User: How does the starting design sit on its target?

Advisor: It is an antibody Fv, and the target is an outer membrane lipoprotein BamD-like domain-containing protein from Aquificota.

Target: MVNRRFLWGAIVFLLLGCTYGGGSMKVNVFNPAAPLYDEGTDAYNSGDYSRAITAFSDIVSYYPNNGLADEATFMLAQSHEKTGDYLDALRYYKLFVSRYPNHKWAPLANKKIQALSKKIEEGQNGGSGSGQGK

Starting design: VH: QVQLQESGPGLVAPSQSLSITCTVSGFSLTRHAVNWVRQPPGKGLEWLGMIRVSGRTGYNSALKSRLSISKDNSKSQVFLKMNSLHTDDTARYYCARASNNFLDYWGQGTTLTVSS VL: DIVLTQSPASLSASVGETVTITCRASGNVDDQLAWYQQKQGKSPQLLVYYASILDDGVPSRFSGSGSGTQYSLKINSLQPDDFGSYYCQHSYGLPHTFGGGTKLEIK

Structure prediction before any mutation:
């Protein structure tokens, strides 16, 4: 719930965390990137990849050392891939492998890097059809 | 190592409430959502709901009015509550960790019998 | 709610055979589909995610394919350890629903 009482709402958010409908929640540890992560995954899982890109990009930009940043970087790459932004997808898959080389998804990200590089190269040589230019 | 373990009452009378606790280790509830899934004897899997890293929840549409999922991040525990039990709620109840909404680690499950 | 229809509901096969299990969604799930294996008396285990990507440690004789509303799990060169039940699940929006399952029996 959002309203014009930003100061009061911010105090309630900080002191109580987010109390969510449909269930009782004990709020003991707050992760400041968690609302963005949930927004991004909700958007991705409903096919709203533009909204997912915004949310995950905010995590990567504003919370780069947060424990959610590794998965957010991967999801950002996937979201760009879904919109046909293959250069951006490639960029973030490469960033993922560079920053998180021991993550269990690093082999998958490397597969994506190889496939996207070939797709981009074929589109450039054919003069058509690849995702977004960058 | 990632582990999840369910603990529940085993046997409950109809119309009562169920409480099951999922205790997790090897990962943080601030990094992974947890899902609840049940399986009646001899039947298939039924998704019950999830709790996200932020603590927001989502529920099975048919069961939503009876379900409540909560967690305690500092204790590494997720809680399932179900009210107004029927004998049809007899099942094995699982908690499972999500990675990108795919359930990559499951608990052993705990059996609930609802019997008059 | 998206309904997943698995077929067949049960299947008998011999070691060494190739089998295919299908999962049809009542609406587009955009590759947000997973396959789980459940051996008798055990918890489910993730086999395939994003329709076609094998989870770590899953033998390459398993493969997932499909898109949109039509998905398949193929098991080449069936082994004794592969007998059990198989479930598809989507995660495209809420609720996340499972298919009805396919019981794979040795024959």
């Amino acid at each position: 719930m959002v309203n014009r009482r930003f100061l009061w709402g911010a105090i309630v958010f900080l002191l109580l965390g987010c109390t969510y409908g449909g269930g009782s929640m004990k709020v003991n540890v707050f992760n400041p990137a968690a609302p963005l992560y949930d927004e991004g995954t909700d958007a991705y899982n409903s096919g709203d990849y533009s909204r997912a890109i915004t949310a995950f990009s905010d995590i990567v930009s504003y919370y780069p050392n947060n424990g959610l940043a590794d998965e957010a970087t991967f999801m950002l790459a996937q979201s760009h891939e879904k919109t046909g932004d293959y250069l951006d997808a490639l960029r973030y898959y490469k960033l993922f492998v560079s920053r998180y080389p021991n993550h269990k998804w690093a082999p998958l990200a490397n597969k994506k890097i190889q496939a996207l590089s070939k797709k981009i190269e074929e589109g450039q040589n054919g003069g058509s059809g690849s995702g977004q230019g960058k | 190592q990632v582990q999840l373990q369910e603990s529940g009452p085993g046997l409950v009378a109809p119309s009562q409430s169920l409480s099951i606790t999922c205790t997790v280790s090897g990962f943080s509830l601030t990094r992974h959502a947890v899902n609840w899934v049940r399986q009646p004897p001899g039947k298939g899997l039924e998704w019950l709901g999830m709790i996200r890293v932020s603590g927001r929840t989502g529920y099975n549409s048919a069961l939503k009015s009876r379900l409540s999922i909560s967690k305690d991040n500092s204790k590494s525990q997720v809680f399932l509550k179900m009210n107004s039990l029927h004998t049809d709620d007899t099942a094995r109840y699982y908690c499972a960790r999500a990675s990108n909404n795919f359930l990559d680690y499951w608990g052993q499950g705990t059996t609930l019998t609802v019997s008059s | 709610d998206i309904v997943l229809t698995q077929s067949p509901a049960s299947l008998s096969a011999s070691v060494g055979e190739t089998v295919t299990i299908t999962c049809r969604a009542s609406g587009n799930v955009d590759d947000q589909l997973a396959w789980y294996q459940q051996k008798q008396g055990k918890s489910p285990q993730l086999l395939v995610y994003y329709a076609s990507i094998l989870d770590d440690g899953v033998p390459s004789r398993f493969s997932g394919s499909g898109s949109g509303t039509q998905y398949s799990l193929k098991i080449n060169s069936l082994q004794p350890d592969d007998f059990g039940s198989y479930y598809c699940q989507h995660s495209y929006g809420l609720p996340h629903t499972f298919g009805g399952g396919t019981k794979l029996e040795i024959k």

Numbering is sequential along each chain; binder residues carry VH or VL, and the rest are the target's. All structures and binding outcomes here are computational estimates, not measurements.

VH CDR-H1 meets loop residues V29 and G67, CDR-H2 lies along the helix from A34 to D42, and CDR-H3 reaches N45, M75, K104 and W105. VL covers Y44 to G47, Y49, Q78, K82 and L108.

User: What does VH G55W/VL D30M do? VH G55 grazes D38, while VL D30 hydrogen-bonds to Y49 and forms a salt bridge with K82.

Advisor: It is predicted to be very harmful. No reliable binding mode emerges. Methionine gives up the charge pairing, and tryptophan may not fit where glycine sits; either could be responsible.

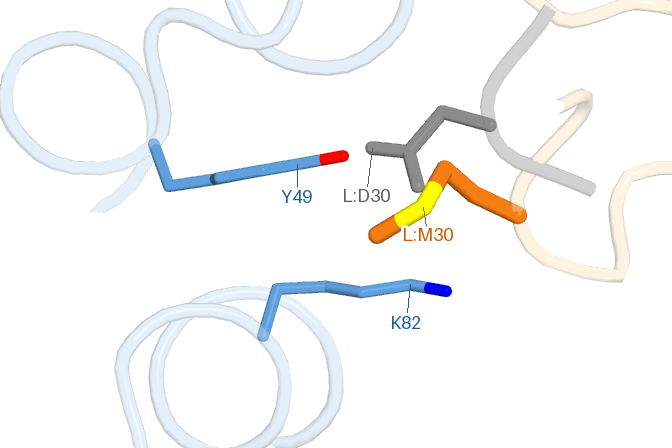
VL D30M beside Y49 and K82, with the old side chain gray, the new one orange and target residues blue. Only one of the repeated predictions is pictured each time, with dashes for its possible hydrogen bonds; the text follows the consensus of the predictions, so the two can differ.

User: And VH V53L, where the CDR-H2 valine rests against A34 and Y37?

Advisor: This candidate is a far better predicted binder and becomes the parent sequence. Leucine keeps those contacts, reaches L68 and hydrogen-bonds to D38 through its backbone. Its extra length probably fills this hydrophobic patch more completely.

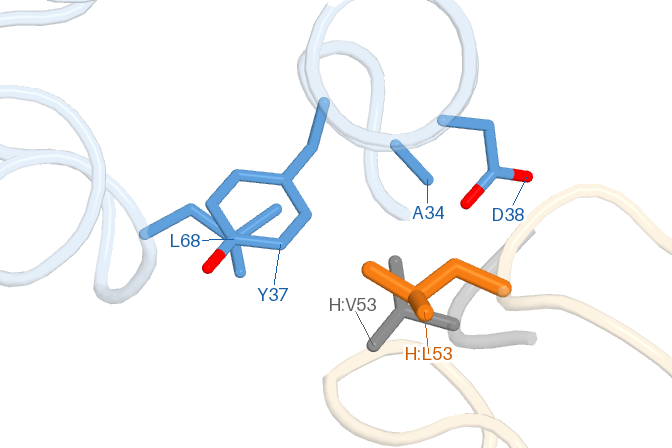
VH V53L with A34, Y37, D38 and L68.

User: How about VH L53I/N100L? VH L53 occupies that patch, and VH N100 in CDR-H3 touches M75 and hydrogen-bonds to Y37.

Advisor: Predicted affinity is much lower. The complex cannot be modelled with confidence. Isoleucine branches nearer the backbone and may fit poorly, but this candidate alone cannot separate the edits.

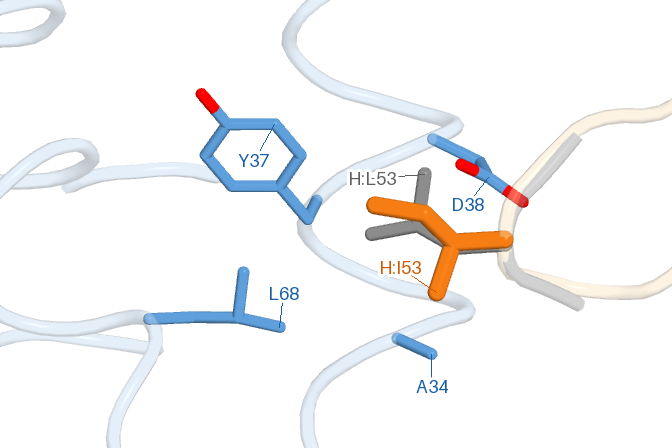
VH L53I, overlaid on the parent's pose, with A34, Y37, D38 and L68.

User: What about VH T30E/R31I in CDR-H1? VH T30 touches V29 and N31 and hydrogen-bonds to V27's backbone. VH R31 contacts G67 and L68 and pairs with D70.

Advisor: The pair is predicted to be strongly deleterious. Glutamate only skims the target loop, isoleucine keeps just L68, and framework VH N73 loses its hydrogen bond to V29. A loosened hold on that loop may explain it.

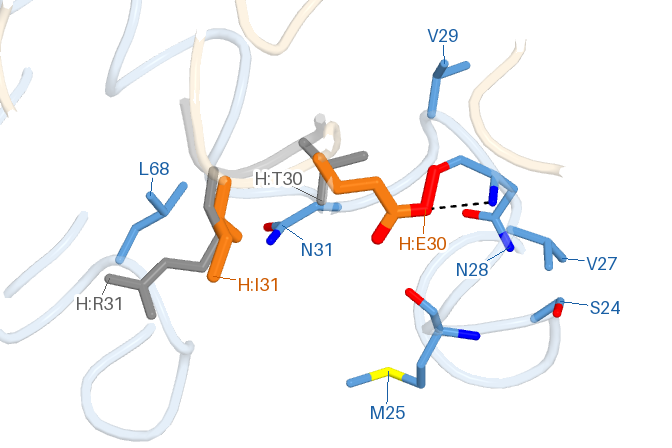
VH T30E/R31I near V27, N28, V29, N31 and L68.

User: Consider VH R31G/S54L. VH R31 has those same partners, and VH S54 touches P35 and hydrogen-bonds to D38.

Advisor: It is predicted to bind far more weakly. There is no dependable structure to inspect. Leucine lacks serine's hydroxyl for D38, and glycine removes the side chain beside L68, so both are plausible causes.

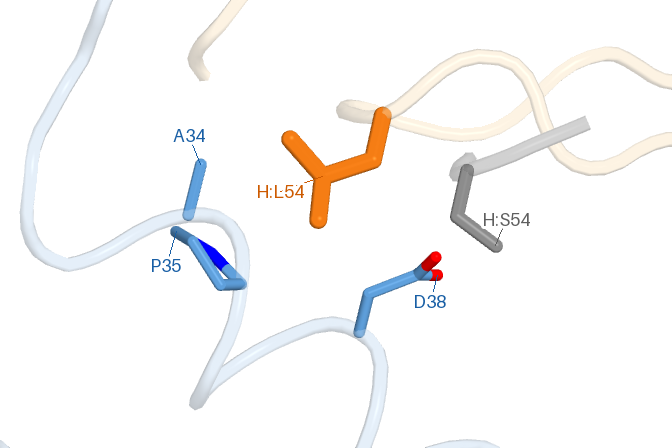
VH S54L beside A34, P35 and D38.

User: And VH T30Y/VL D30E? The threonine lies against the V27 to N31 loop, and the aspartate engages Y49 and K82.

Advisor: This is a much poorer predicted binder. Tyrosine retains only N31, and the bond from VH N73 to V29 again disappears. Glutamate keeps K82 but loses Y49. Both replacements of VH T30 disturb the loop, suggesting a small residue suits it, though neither comes alone.

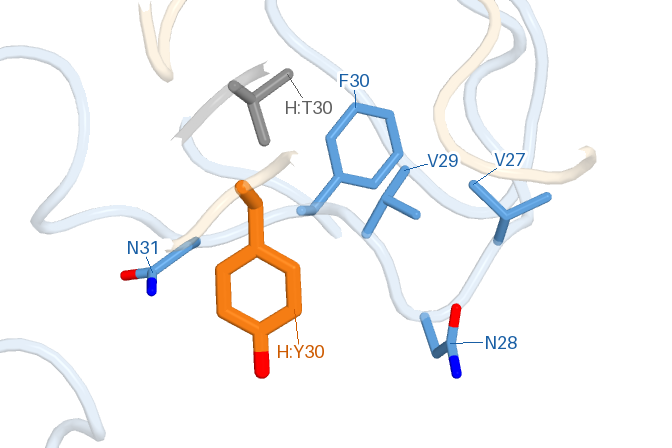
VH T30Y against the loop from V27 to N31.

User: What happens with VL Y49R? This framework tyrosine only brushes W105 and L108 in the parent sequence.

Advisor: The edit is predicted to be neutral, and is not kept. Arginine just grazes W105, so one marginal contact seems to replace another.

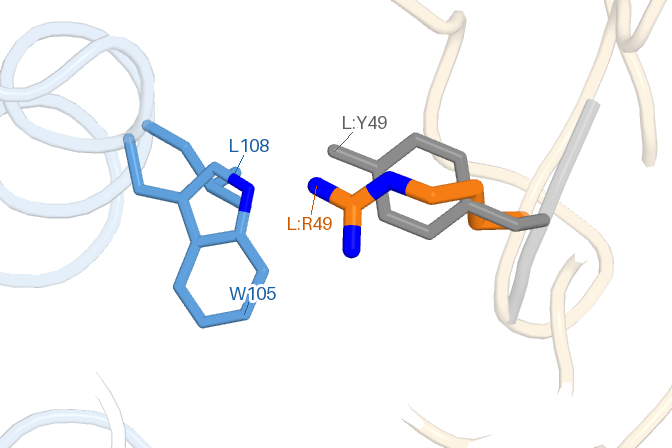
VL Y49R near W105 and L108.

User: How does VH R31E/VL I53N fare? The arginine contacts G67, L68 and D70, and the CDR-L2 isoleucine leans on L108.

Advisor: Predicted affinity is higher, and both edits enter the parent sequence. Glutamate still touches G67 and L68, and asparagine still meets L108. VH T30 gains F30, and VH N100 switches its hydrogen bond from Y37 to N45. The D70 salt bridge appears dispensable, but the contacts do not clearly explain the gain or assign it to either edit.

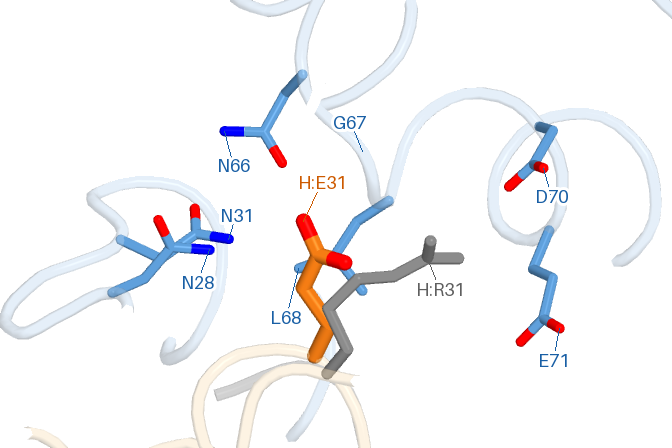
VH R31E with surrounding residues including G67, L68 and D70.

User: What about VH N100L alone? The asparagine now touches T41 and M75 and hydrogen-bonds to N45.

Advisor: It is predicted to be harmless, with no real gain, so the parent sequence stands. Leucine lies against M75 and W105, while VH N101 takes over bonding to N45, probably an even trade. That points to VH L53I as the trouble in the earlier pair, although the parent differs.

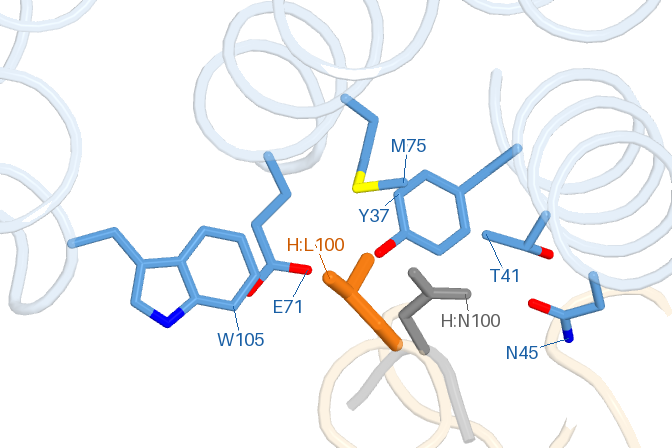
VH N100L among Y37, T41, N45, M75 and W105.

User: And VH E31F, replacing the glutamate against G67 and L68?

Advisor: Predicted affinity is about the same, and glutamate stays. Phenylalanine keeps both contacts and adds V27, while VH T30 loses F30. This position seems not to need a particular charge.

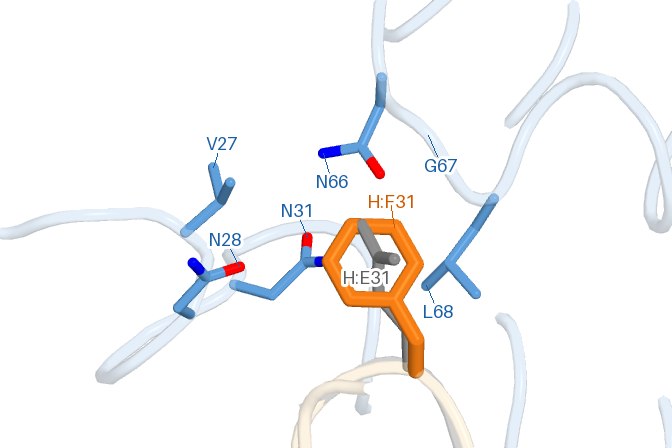
VH E31F near V27, G67 and L68.

User: What does VH L53G/D104S do? The leucine contacts A34, Y37, D38 and L68, and the CDR-H3 aspartate forms a salt bridge with K104.

Advisor: The combination is predicted to be highly deleterious. Glycine scarcely reaches A34, and serine hardly meets K104. Emptying the hydrophobic patch and breaking the charge pair could each contribute.

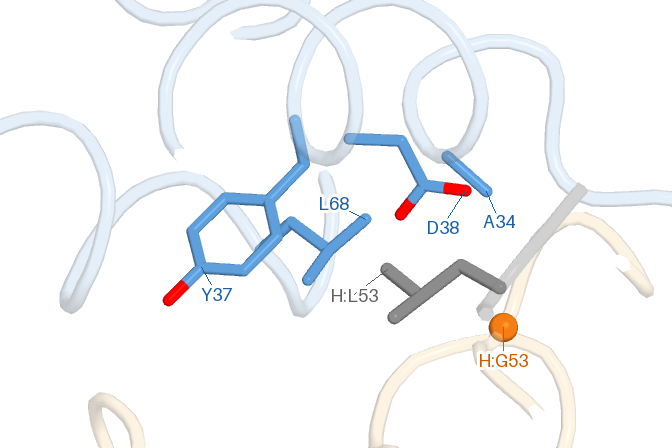
VH L53G with A34, Y37, D38 and L68.

User: How about VH R52G/N101F? VH R52 pairs with D38 and D42 and hydrogen-bonds to T41, whereas VH N101 only skims N45.

Advisor: This candidate is predicted to bind more weakly. Phenylalanine spreads across T41, Y44, N45 and M75, but glycine gives up the salt bridges. Losing a positive charge at this acidic helix may outweigh the added packing, though the edits are not tested separately.

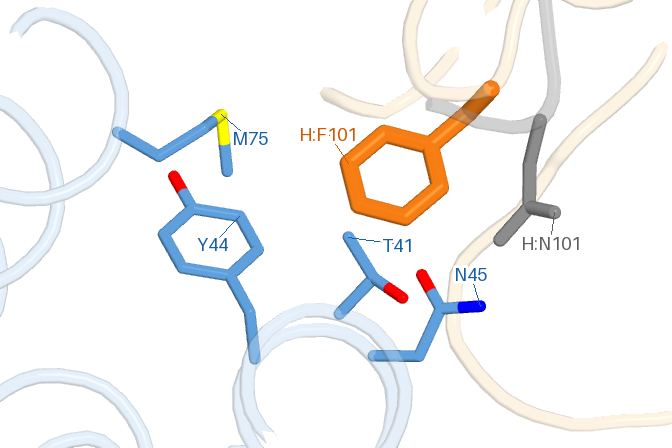
VH N101F beside T41, Y44, N45 and M75.

User: And VH L53F by itself, at the leucine touching A34, Y37, D38 and L68?

Advisor: It is a far poorer predicted binder. Phenylalanine still contacts A34, Y37 and L68, but the backbone bond to D38 is gone. The ring is probably too bulky to seat properly, so shape seems to matter as well as hydrophobicity.

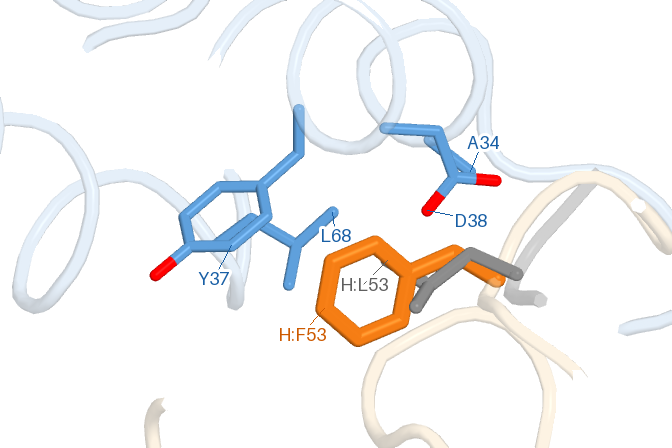
VH L53F with A34, Y37, D38 and L68.

User: What about VH A33Y/N100L? The CDR-H1 alanine has no consistent target contact, and the asparagine meets T41, N45 and M75.

Advisor: The pair is predicted to be beneficial and becomes the parent sequence. Tyrosine lies against Y37, D38 and T41 and hydrogen-bonds to D38, while leucine meets M75 and W105. Since VH N100L alone is neutral on the same parent, the tyrosine probably drives the gain by filling unused space, perhaps with the leucine's help.

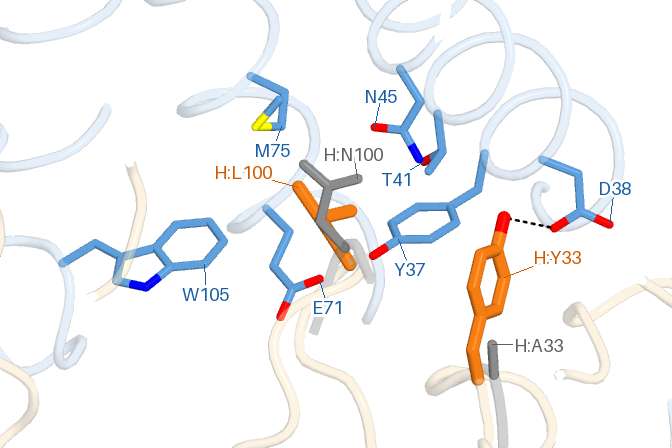
VH A33Y/N100L with Y37, D38, T41, N45, M75 and W105.

User: And VH N101S/VL L94N? The asparagine hydrogen-bonds to N45, and the CDR-L3 leucine makes no lasting target contact.

Advisor: Predicted affinity is essentially unchanged, and neither edit is kept. Serine preserves the N45 bond and VL N94 stays out of contact, which likely explains the tie.

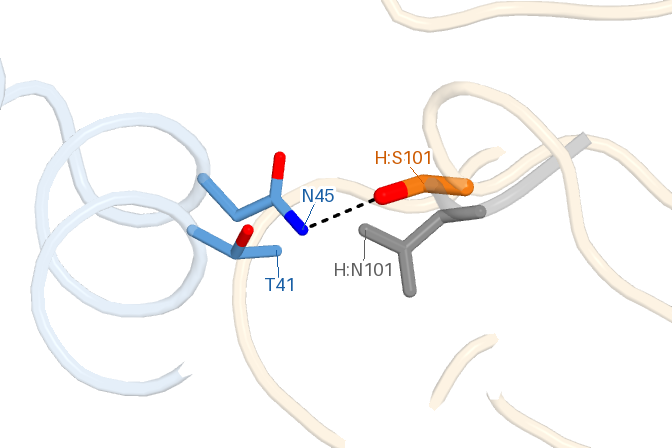
VH N101S near T41 and N45.

User: Which design comes out best overall?

Advisor: The one carrying VH R31E/A33Y/V53L/N100L and VL I53N. It has a confidently modelled interface and is predicted to bind far more tightly than the start.

Its sequence: VH: QVQLQESGPGLVAPSQSLSITCTVSGFSLTEHYVNWVRQPPGKGLEWLGMIRLSGRTGYNSALKSRLSISKDNSKSQVFLKMNSLHTDDTARYYCARASLNFLDYWGQGTTLTVSS VL: DIVLTQSPASLSASVGETVTITCRASGNVDDQLAWYQQKQGKSPQLLVYYASNLDDGVPSRFSGSGSGTQYSLKINSLQPDDFGSYYCQHSYGLPHTFGGGTKLEIK

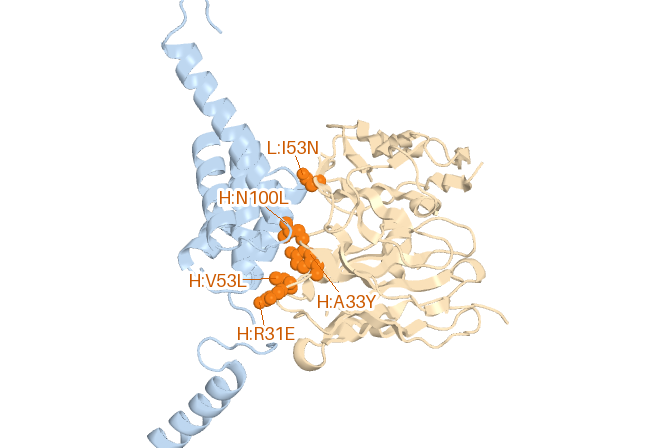
The whole final complex, with the target pale blue, the binder pale orange and side chains that differ from the start as orange spheres.

User: What does this target want from a binder?

Advisor: The predictions most clearly favor leucine at VH 53, fitted against A34, Y37 and L68. They also favor tyrosine at VH 33, covering Y37 and T41 and bonding to D38.

Less certainly, because the evidence comes from paired edits, they favor keeping positive VH R52 and hydroxyl-bearing VH S54 at the acidic helix, small VH T30 at the V29 loop, and acidic VH D104 and VL D30 opposite K104 and K82.

There is more freedom elsewhere: glutamate or phenylalanine at VH 31, asparagine or leucine at VH 100, a small hydrogen-bonding residue at VH 101, and tyrosine or arginine at VL 49.

The predictions argue against shrinking VH 53 or putting a ring there, and probably against isoleucine too. Added bulk at VH 30, 54 or 55 and loss of the charge pairs at D42, K82 or K104 also look risky.